# Side-chain replacements in a minibinder against a Cellulomonas YCII-related protein

The target is a YCII-related domain-containing protein from Cellulomonas.

Target sequence: MAMFVLLHVRGPAVPDGQTVGEQAGIAGHYDFLRRRRGAGQLVLAGPFLDTEGAGMTILEVESAEEAQRLAAHDDQAVVDGVLAVTVRPWRVVMSGS

Starting binder sequence: MSFYERLFRAVSREEGEKARAVKEGKLSEEEMAAAIEEVAKKHKIPYSPGMADFAIDQFKAER

Here is the predicted structure of the unmutated complex.
Amino acid sequence: MAMFVLLHVRGPAVPDGQTVGEQAGIAGHYDFLRRRRGAGQLVLAGPFLDTEGAGMTILEVESAEEAQRLAAHDDQAVVDGVLAVTVRPWRVVMSGS
Amino acid sequence: MSFYERLFRAVSREEGEKARAVKEGKLSEEEMAAAIEEVAKKHKIPYSPGMADFAIDQFKAER
Repeated sequence: MAMFVLLHVRGPAVPDGQTVGEQAGIAGHYDFLRRRRGAGQLVLAGPFLDTEGAGMTILEVESAEEAQRLAAHDDQAVVDGVLAVTVRPWRVVMSGS
Repeated sequence: MSFYERLFRAVSREEGEKARAVKEGKLSEEEMAAAIEEVAKKHKIPYSPGMADFAIDQFKAER
């Protein structure tokens, strides 16, 4: 098991003048998060407050290949182009209380 | 306004008693999710089980 950060941004299918949250397809992103939580893979998820449509999700999964597969193909919002995603491996060195 | 925000506000307004009950453990999450789905249908808001779960978690976190 290893940790990966999924960095989301506004996707190319979102029309000019509209937000990510105004796309019906955003519902698929919430379903993705629900599936990851149900599988015990969801560490944290939330929006960046300074950039519309931007956010991050931290997953704990078996490999980089699995993280990339889930990010790109299990998230219908990404499949539909409502969000775009980048996956980066990382690890905790220090955590606060 | 996002679809999630529209849903959350509509549920708060129309099912506030149930939202308080689920926070207090007096209503099951399954029953609350069913109420949320009905609100989404009434308002023609895109709905998914994930949005319902998110809304329930938000109701439980609010003061």

All structures and binding outcomes described here come from computation rather than from experiment.

## Round 1: Phe3Ala, Met51Leu and Asp57Ala

Replacing these binder residues is predicted to destabilize the complex severely, so the starting sequence remains the working design. Originally, Phe3 lies against target Glu22, Gln23 and Ala24, Met51 meets target Ala27 and Tyr30, and Asp57 forms a salt bridge with target Arg37. The variant cannot be placed reliably, and no replacement can be singled out.

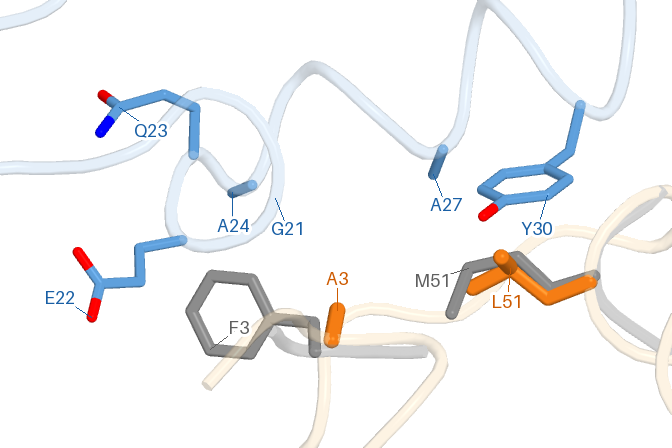
Phe3Ala and Met51Leu overlaid on the earlier pose near target Glu22, Ala24 and Tyr30, with old side chains gray, new ones orange and target residues blue. Only one of the repeated predictions is pictured each time, with dashes for its possible hydrogen bonds; only those that persist from model to model count as bonds in the text.

## Round 2: Phe3Ile

Phe3Ile is expected to enhance affinity greatly and enters the working design. At the start of the binder's first helix, isoleucine preserves the backbone hydrogen bond to target Gly21 and the contacts with Glu22 and Ala24, while exchanging Gln23 for Ile26. Its compact, branched side chain probably fits this nonpolar spot better than a flat ring.

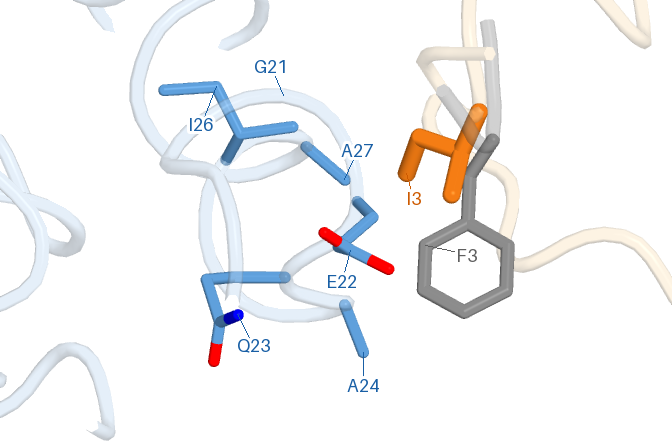
Phe3Ile beside target Gly21, Glu22, Gln23, Ala24 and Ile26.

## Round 3: Asp53Glu

The calculation strongly disfavors Asp53Glu, which is discarded. Asp53, in the binder's third helix, forms salt bridges with target Arg34 and Arg37. Glutamate retains the charge yet yields no dependable binding mode, suggesting that the carboxylate's reach matters.

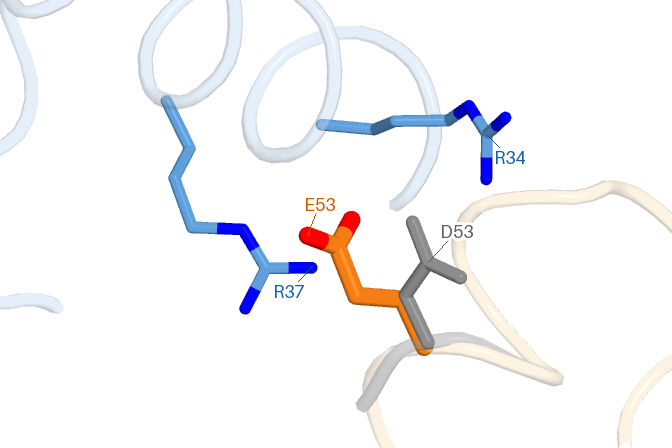
Asp53Glu superimposed on the earlier pose, with target Arg34 and Arg37.

## Round 4: Pro49Glu, Asp53Glu and Asp57Glu

This variant is predicted to bind much worse and is dropped. Binder Pro49 rests against target Arg34, near the arginine salt bridges of both aspartates. Glutamates might seem suited to this basic patch, but the placement becomes uncertain. Asp53Glu does that alone, so the other replacements cannot be judged.

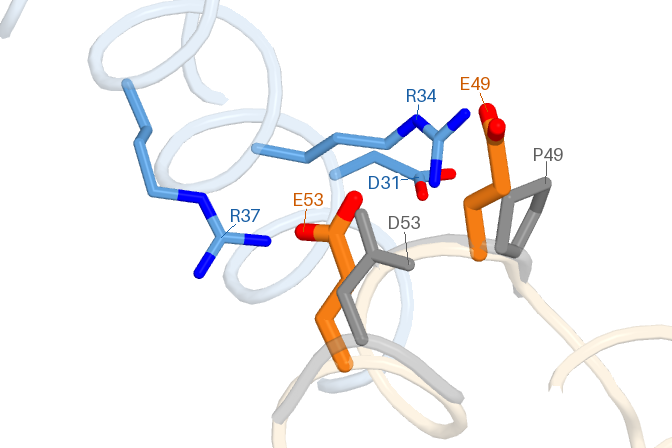
Asp53Glu and Pro49Glu mapped onto the earlier pose near target Asp31, Arg34 and Arg37.

## Round 5: Tyr47Arg, Pro49Leu and Asp53Thr

A large reduction in affinity is expected, and the working design stands. Binder Tyr47 only grazes target Ala27, whereas Pro49 and Asp53 both engage target Arg34. No credible complex emerges. Neutralizing position 53 is a plausible cause, although losing the proline could also disturb the start of the third helix.

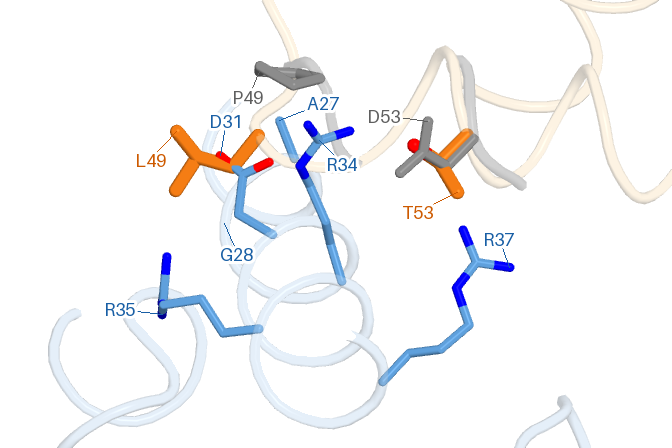
Pro49Leu and Asp53Thr overlaid on the earlier pose near target Asp31, Arg34 and Arg37.

## Round 6: Asp53Ala

Asp53Ala is predicted to destabilize the complex greatly and is not retained. Alanine cannot form salt bridges with target Arg34 and Arg37, and the binder's position is left unresolved. Together with the glutamate result, this implies a need for both negative charge and short length.

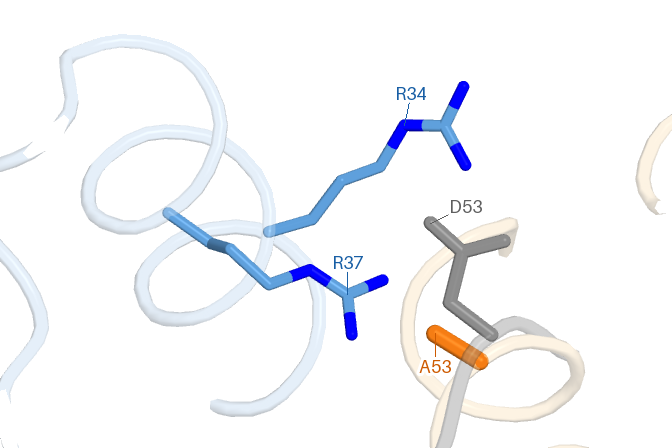
Asp53Ala placed on the earlier pose, with target Arg34 and Arg37.

## Round 7: Ser2Leu

With Ser2Leu, the binder is predicted to bind far worse, so serine stays. Both residues touch target Gly21, while neighboring binder Ile3 trades target Ala24 for Gln23. These small shifts hardly explain the loss. Position 2 immediately precedes the first helix, and serine may cap it in a way leucine cannot.

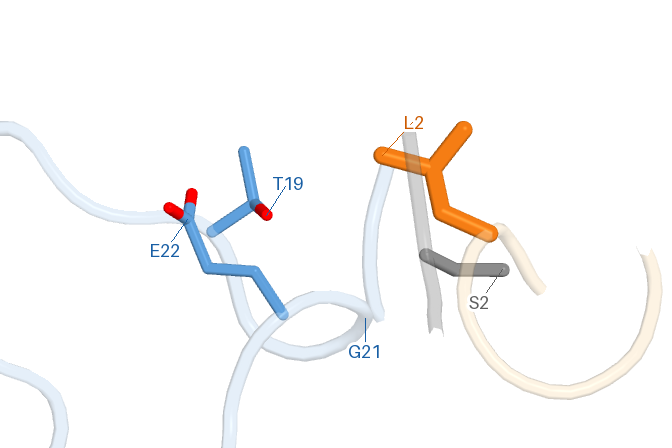
Ser2Leu beside target Thr19, Gly21 and Glu22.

## Round 8: Gly50Arg

Gly50Arg is heavily disfavored by the calculation and is set aside. The backbone of binder Gly50 hydrogen-bonds to target Asp31. Although arginine could in principle pair with that acid, no reliable arrangement is found. Its bulk probably obstructs the close approach to the target helix, and nearby target Arg34 may repel it.

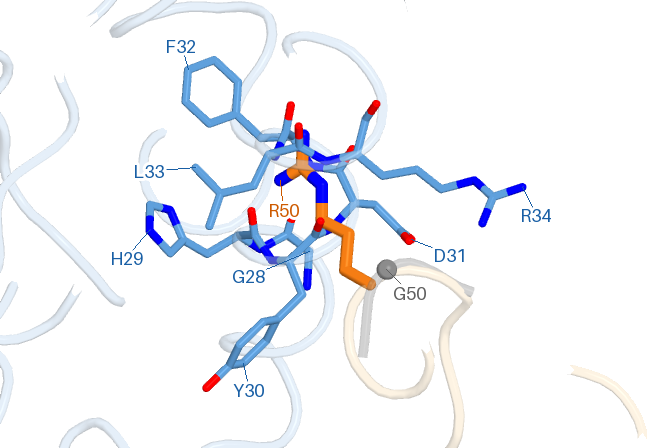
Gly50Arg superimposed on the earlier pose near target Tyr30, Asp31 and Arg34.

## Round 9: Ser2Asn, Ser48Asn and Phe54Tyr

Together these replacements are expected to reduce affinity sharply, and none is kept. Binder Ser2 touches target Gly21, and Phe54 meets target Tyr30. Ser48, in the loop before the third helix, hydrogen-bonds to target Asp31 and the backbone of Ala27. The variant has no trustworthy placement. Asparagine may be too large at position 48, but its effect is not isolated.

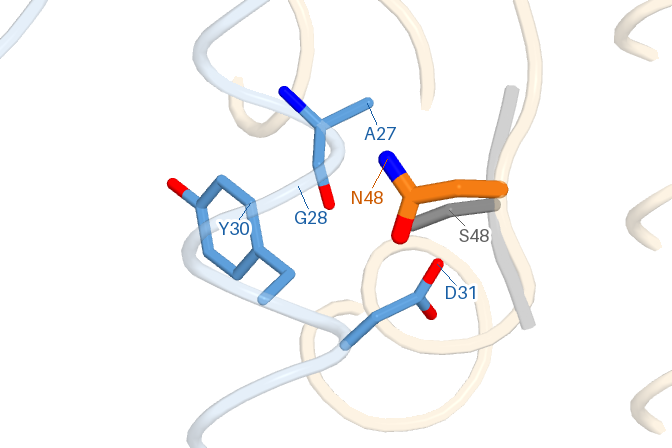
Ser48Asn overlaid on the earlier pose near target Ala27, Tyr30 and Asp31.

## Round 10: Ile3Ala, Met51Gln and Asp57Glu

Much worse binding is predicted for this combination, leaving the working design unchanged. Alanine shortens the side chain that reaches target Ile26, glutamine brings a polar amide toward target Ala27 and Tyr30, and glutamate lengthens the partner of target Arg37. The complex is poorly defined, perhaps through lost hydrophobic contact.

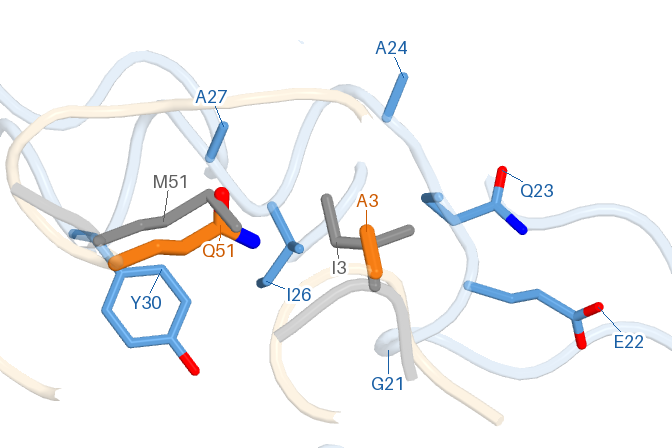
Ile3Ala and Met51Gln mapped onto the earlier pose near target Ala24, Ile26, Ala27 and Tyr30.

## Round 11: Ser2Gln, Met51Phe and Phe54Val

These replacements are predicted to destabilize the complex and are not adopted. Binder Gln2 still touches target Gly21, Val54 still meets Tyr30, and Phe51 adds target Ile26 to the methionine's partners. However, binder Ile3 loses target Ala24 and Ile26, and binder Pro46 also loses Ala24. The new ring may crowd Ile3 out, though the other replacements could contribute.

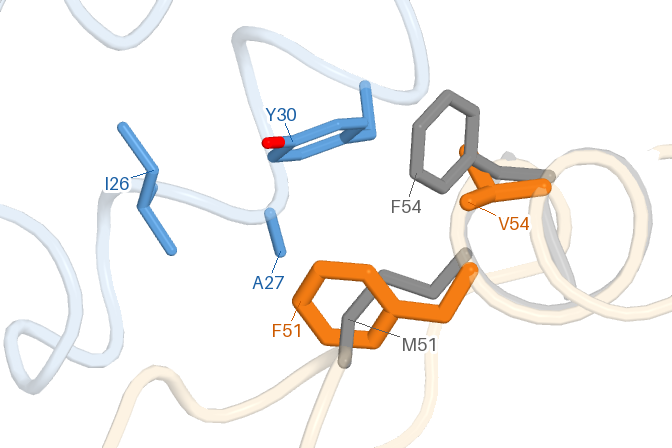
Met51Phe and Phe54Val beside target Ile26, Ala27 and Tyr30.

## Round 12: Ser48Ala

Ser48Ala is expected to reduce affinity substantially, so serine is retained. The replacement removes only a hydroxyl from a residue that hydrogen-bonds to target Asp31 and the Ala27 backbone, yet the binder no longer settles into a clear position. That hydroxyl probably anchors the loop to the target helix.

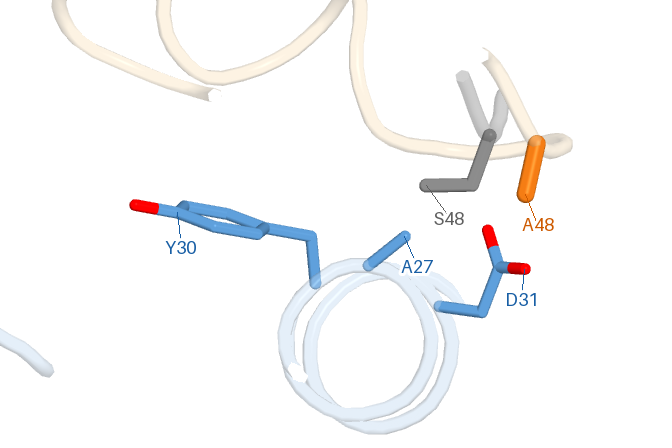
Ser48Ala placed on the earlier pose, with target Ala27, Tyr30 and Asp31.

## Round 13: Ile3Gln, Tyr4His and Phe54Gln

The calculation strongly disfavors this set, which is discarded. Binder Ile3 contacts target Ala24 and Ile26, while Tyr4 and Phe54 both lie against target Tyr30. All become more polar, and no convincing complex forms. Burying polar groups against these largely nonpolar side chains is probably costly.

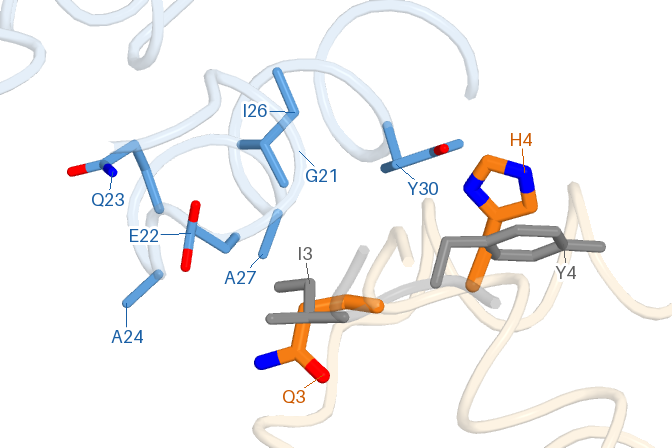
Ile3Gln and Tyr4His overlaid on the earlier pose near target Ala24, Ile26 and Tyr30.

## Round 14: Met1Phe, Asp53Ser and Phe54Ile

This variant is predicted to bind far worse and goes no further. Binder Met1 merely brushes target Glu22, and Phe54 contacts target Tyr30. Serine removes the charge facing target Arg34 and Arg37. The uncertain placement resembles the other position 53 results and says little about the accompanying replacements.

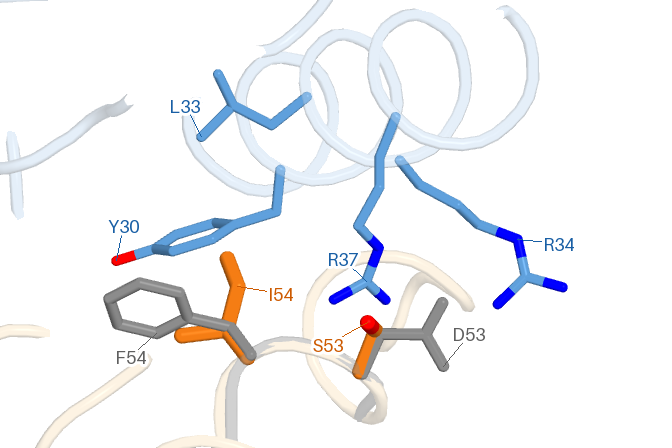
Phe54Ile and Asp53Ser superimposed on the earlier pose near target Tyr30, Arg34 and Arg37.

## Round 15: Ile3Leu

Ile3Leu is predicted to destabilize the complex severely, and isoleucine stays. Leucine has the same size and similar hydrophobicity but branches farther from the backbone, and it gives no reliable fit. Shape therefore seems important against target Glu22, Ala24 and Ile26, although the contacts do not explain why phenylalanine is tolerated and leucine is not.

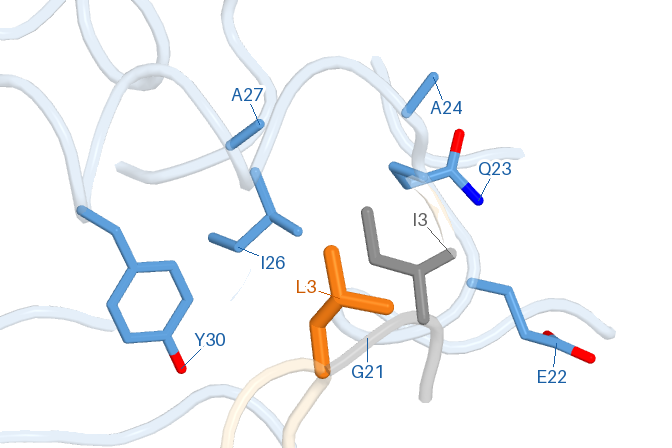
Ile3Leu near target Gly21, Glu22, Ala24 and Ile26.

## Round 16: Ser2Asp, Phe54Leu and Asp57Trp

This combination is expected to enhance affinity, and all three replacements join the working design. Binder Asp2 keeps the contact with target Gly21, and Leu54 keeps that with Tyr30. Trp57 only skims target Arg37, giving up the salt bridge. Elsewhere, binder Ile3 gains target Ala27, and Ser48 touches target Asp31 without its former hydrogen bond.

Aspartate, like serine, is good at capping helices, and leucine preserves a nonpolar surface against Tyr30. Either could contribute, but the gain cannot be assigned to one replacement. The lost polar interactions are evidently dispensable in this setting.

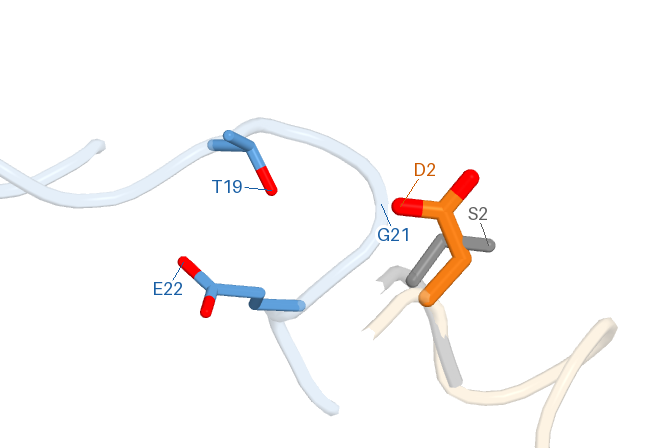
Ser2Asp beside target Thr19, Gly21 and Glu22.

## Round 17: Met1Tyr, Ser48Ala and Leu54Asn

A steep reduction in affinity is predicted, and the working design is unchanged. Binder Met1 has only marginal contact with target Glu22. Alanine removes the hydroxyl facing the target Ala27 backbone, and asparagine puts a polar group against target Tyr30. The binding mode is indeterminate, as it is with Ser48Ala alone.

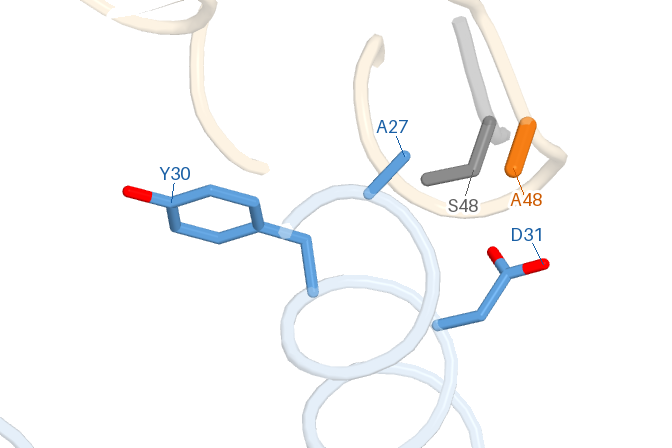
Ser48Ala overlaid on the earlier pose, with target Ala27, Tyr30 and Asp31.

## The resulting design

The best design is that of round 16, carrying Ser2Asp, Phe3Ile, Phe54Leu and Asp57Trp. It has a confidently modelled interface and is predicted to bind far better than the starting binder.

Final binder sequence: MDIYERLFRAVSREEGEKARAVKEGKLSEEEMAAAIEEVAKKHKIPYSPGMADLAIWQFKAER

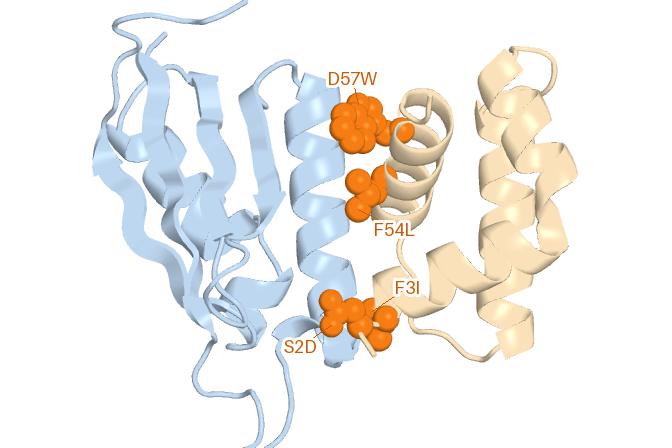
The final complex, with the target pale blue, the binder pale orange and side chains that differ from the start as orange spheres.

## What the predictions favor against this target

At binder position 3, the predictions favor isoleucine over phenylalanine and especially leucine. It contacts target Glu22, Ala24, Ile26 and Ala27 while its backbone hydrogen-bonds to Gly21. Position 2 accommodates serine or aspartate, plausibly as a helix cap, whereas leucine is disfavored.

Along the target helix, the calculation favors Ser48 for its hydrogen bond to the Ala27 backbone, Gly50 for a close approach to Asp31, and Asp53 for its salt bridge with Arg34. Removing the hydroxyl at 48, adding arginine's bulk at 50, and lengthening or neutralizing the acid at 53 are all best avoided. An acid at binder position 57 is not required.

Around target Tyr30, the favored designs keep largely nonpolar side chains: Tyr4, Met51 and leucine or phenylalanine at 54. More polar residues here appear only in disfavored combinations, so the case against them is indirect. Binder Pro46 and Pro49 contact target Ala24 and Arg34, respectively, but neither is tested alone.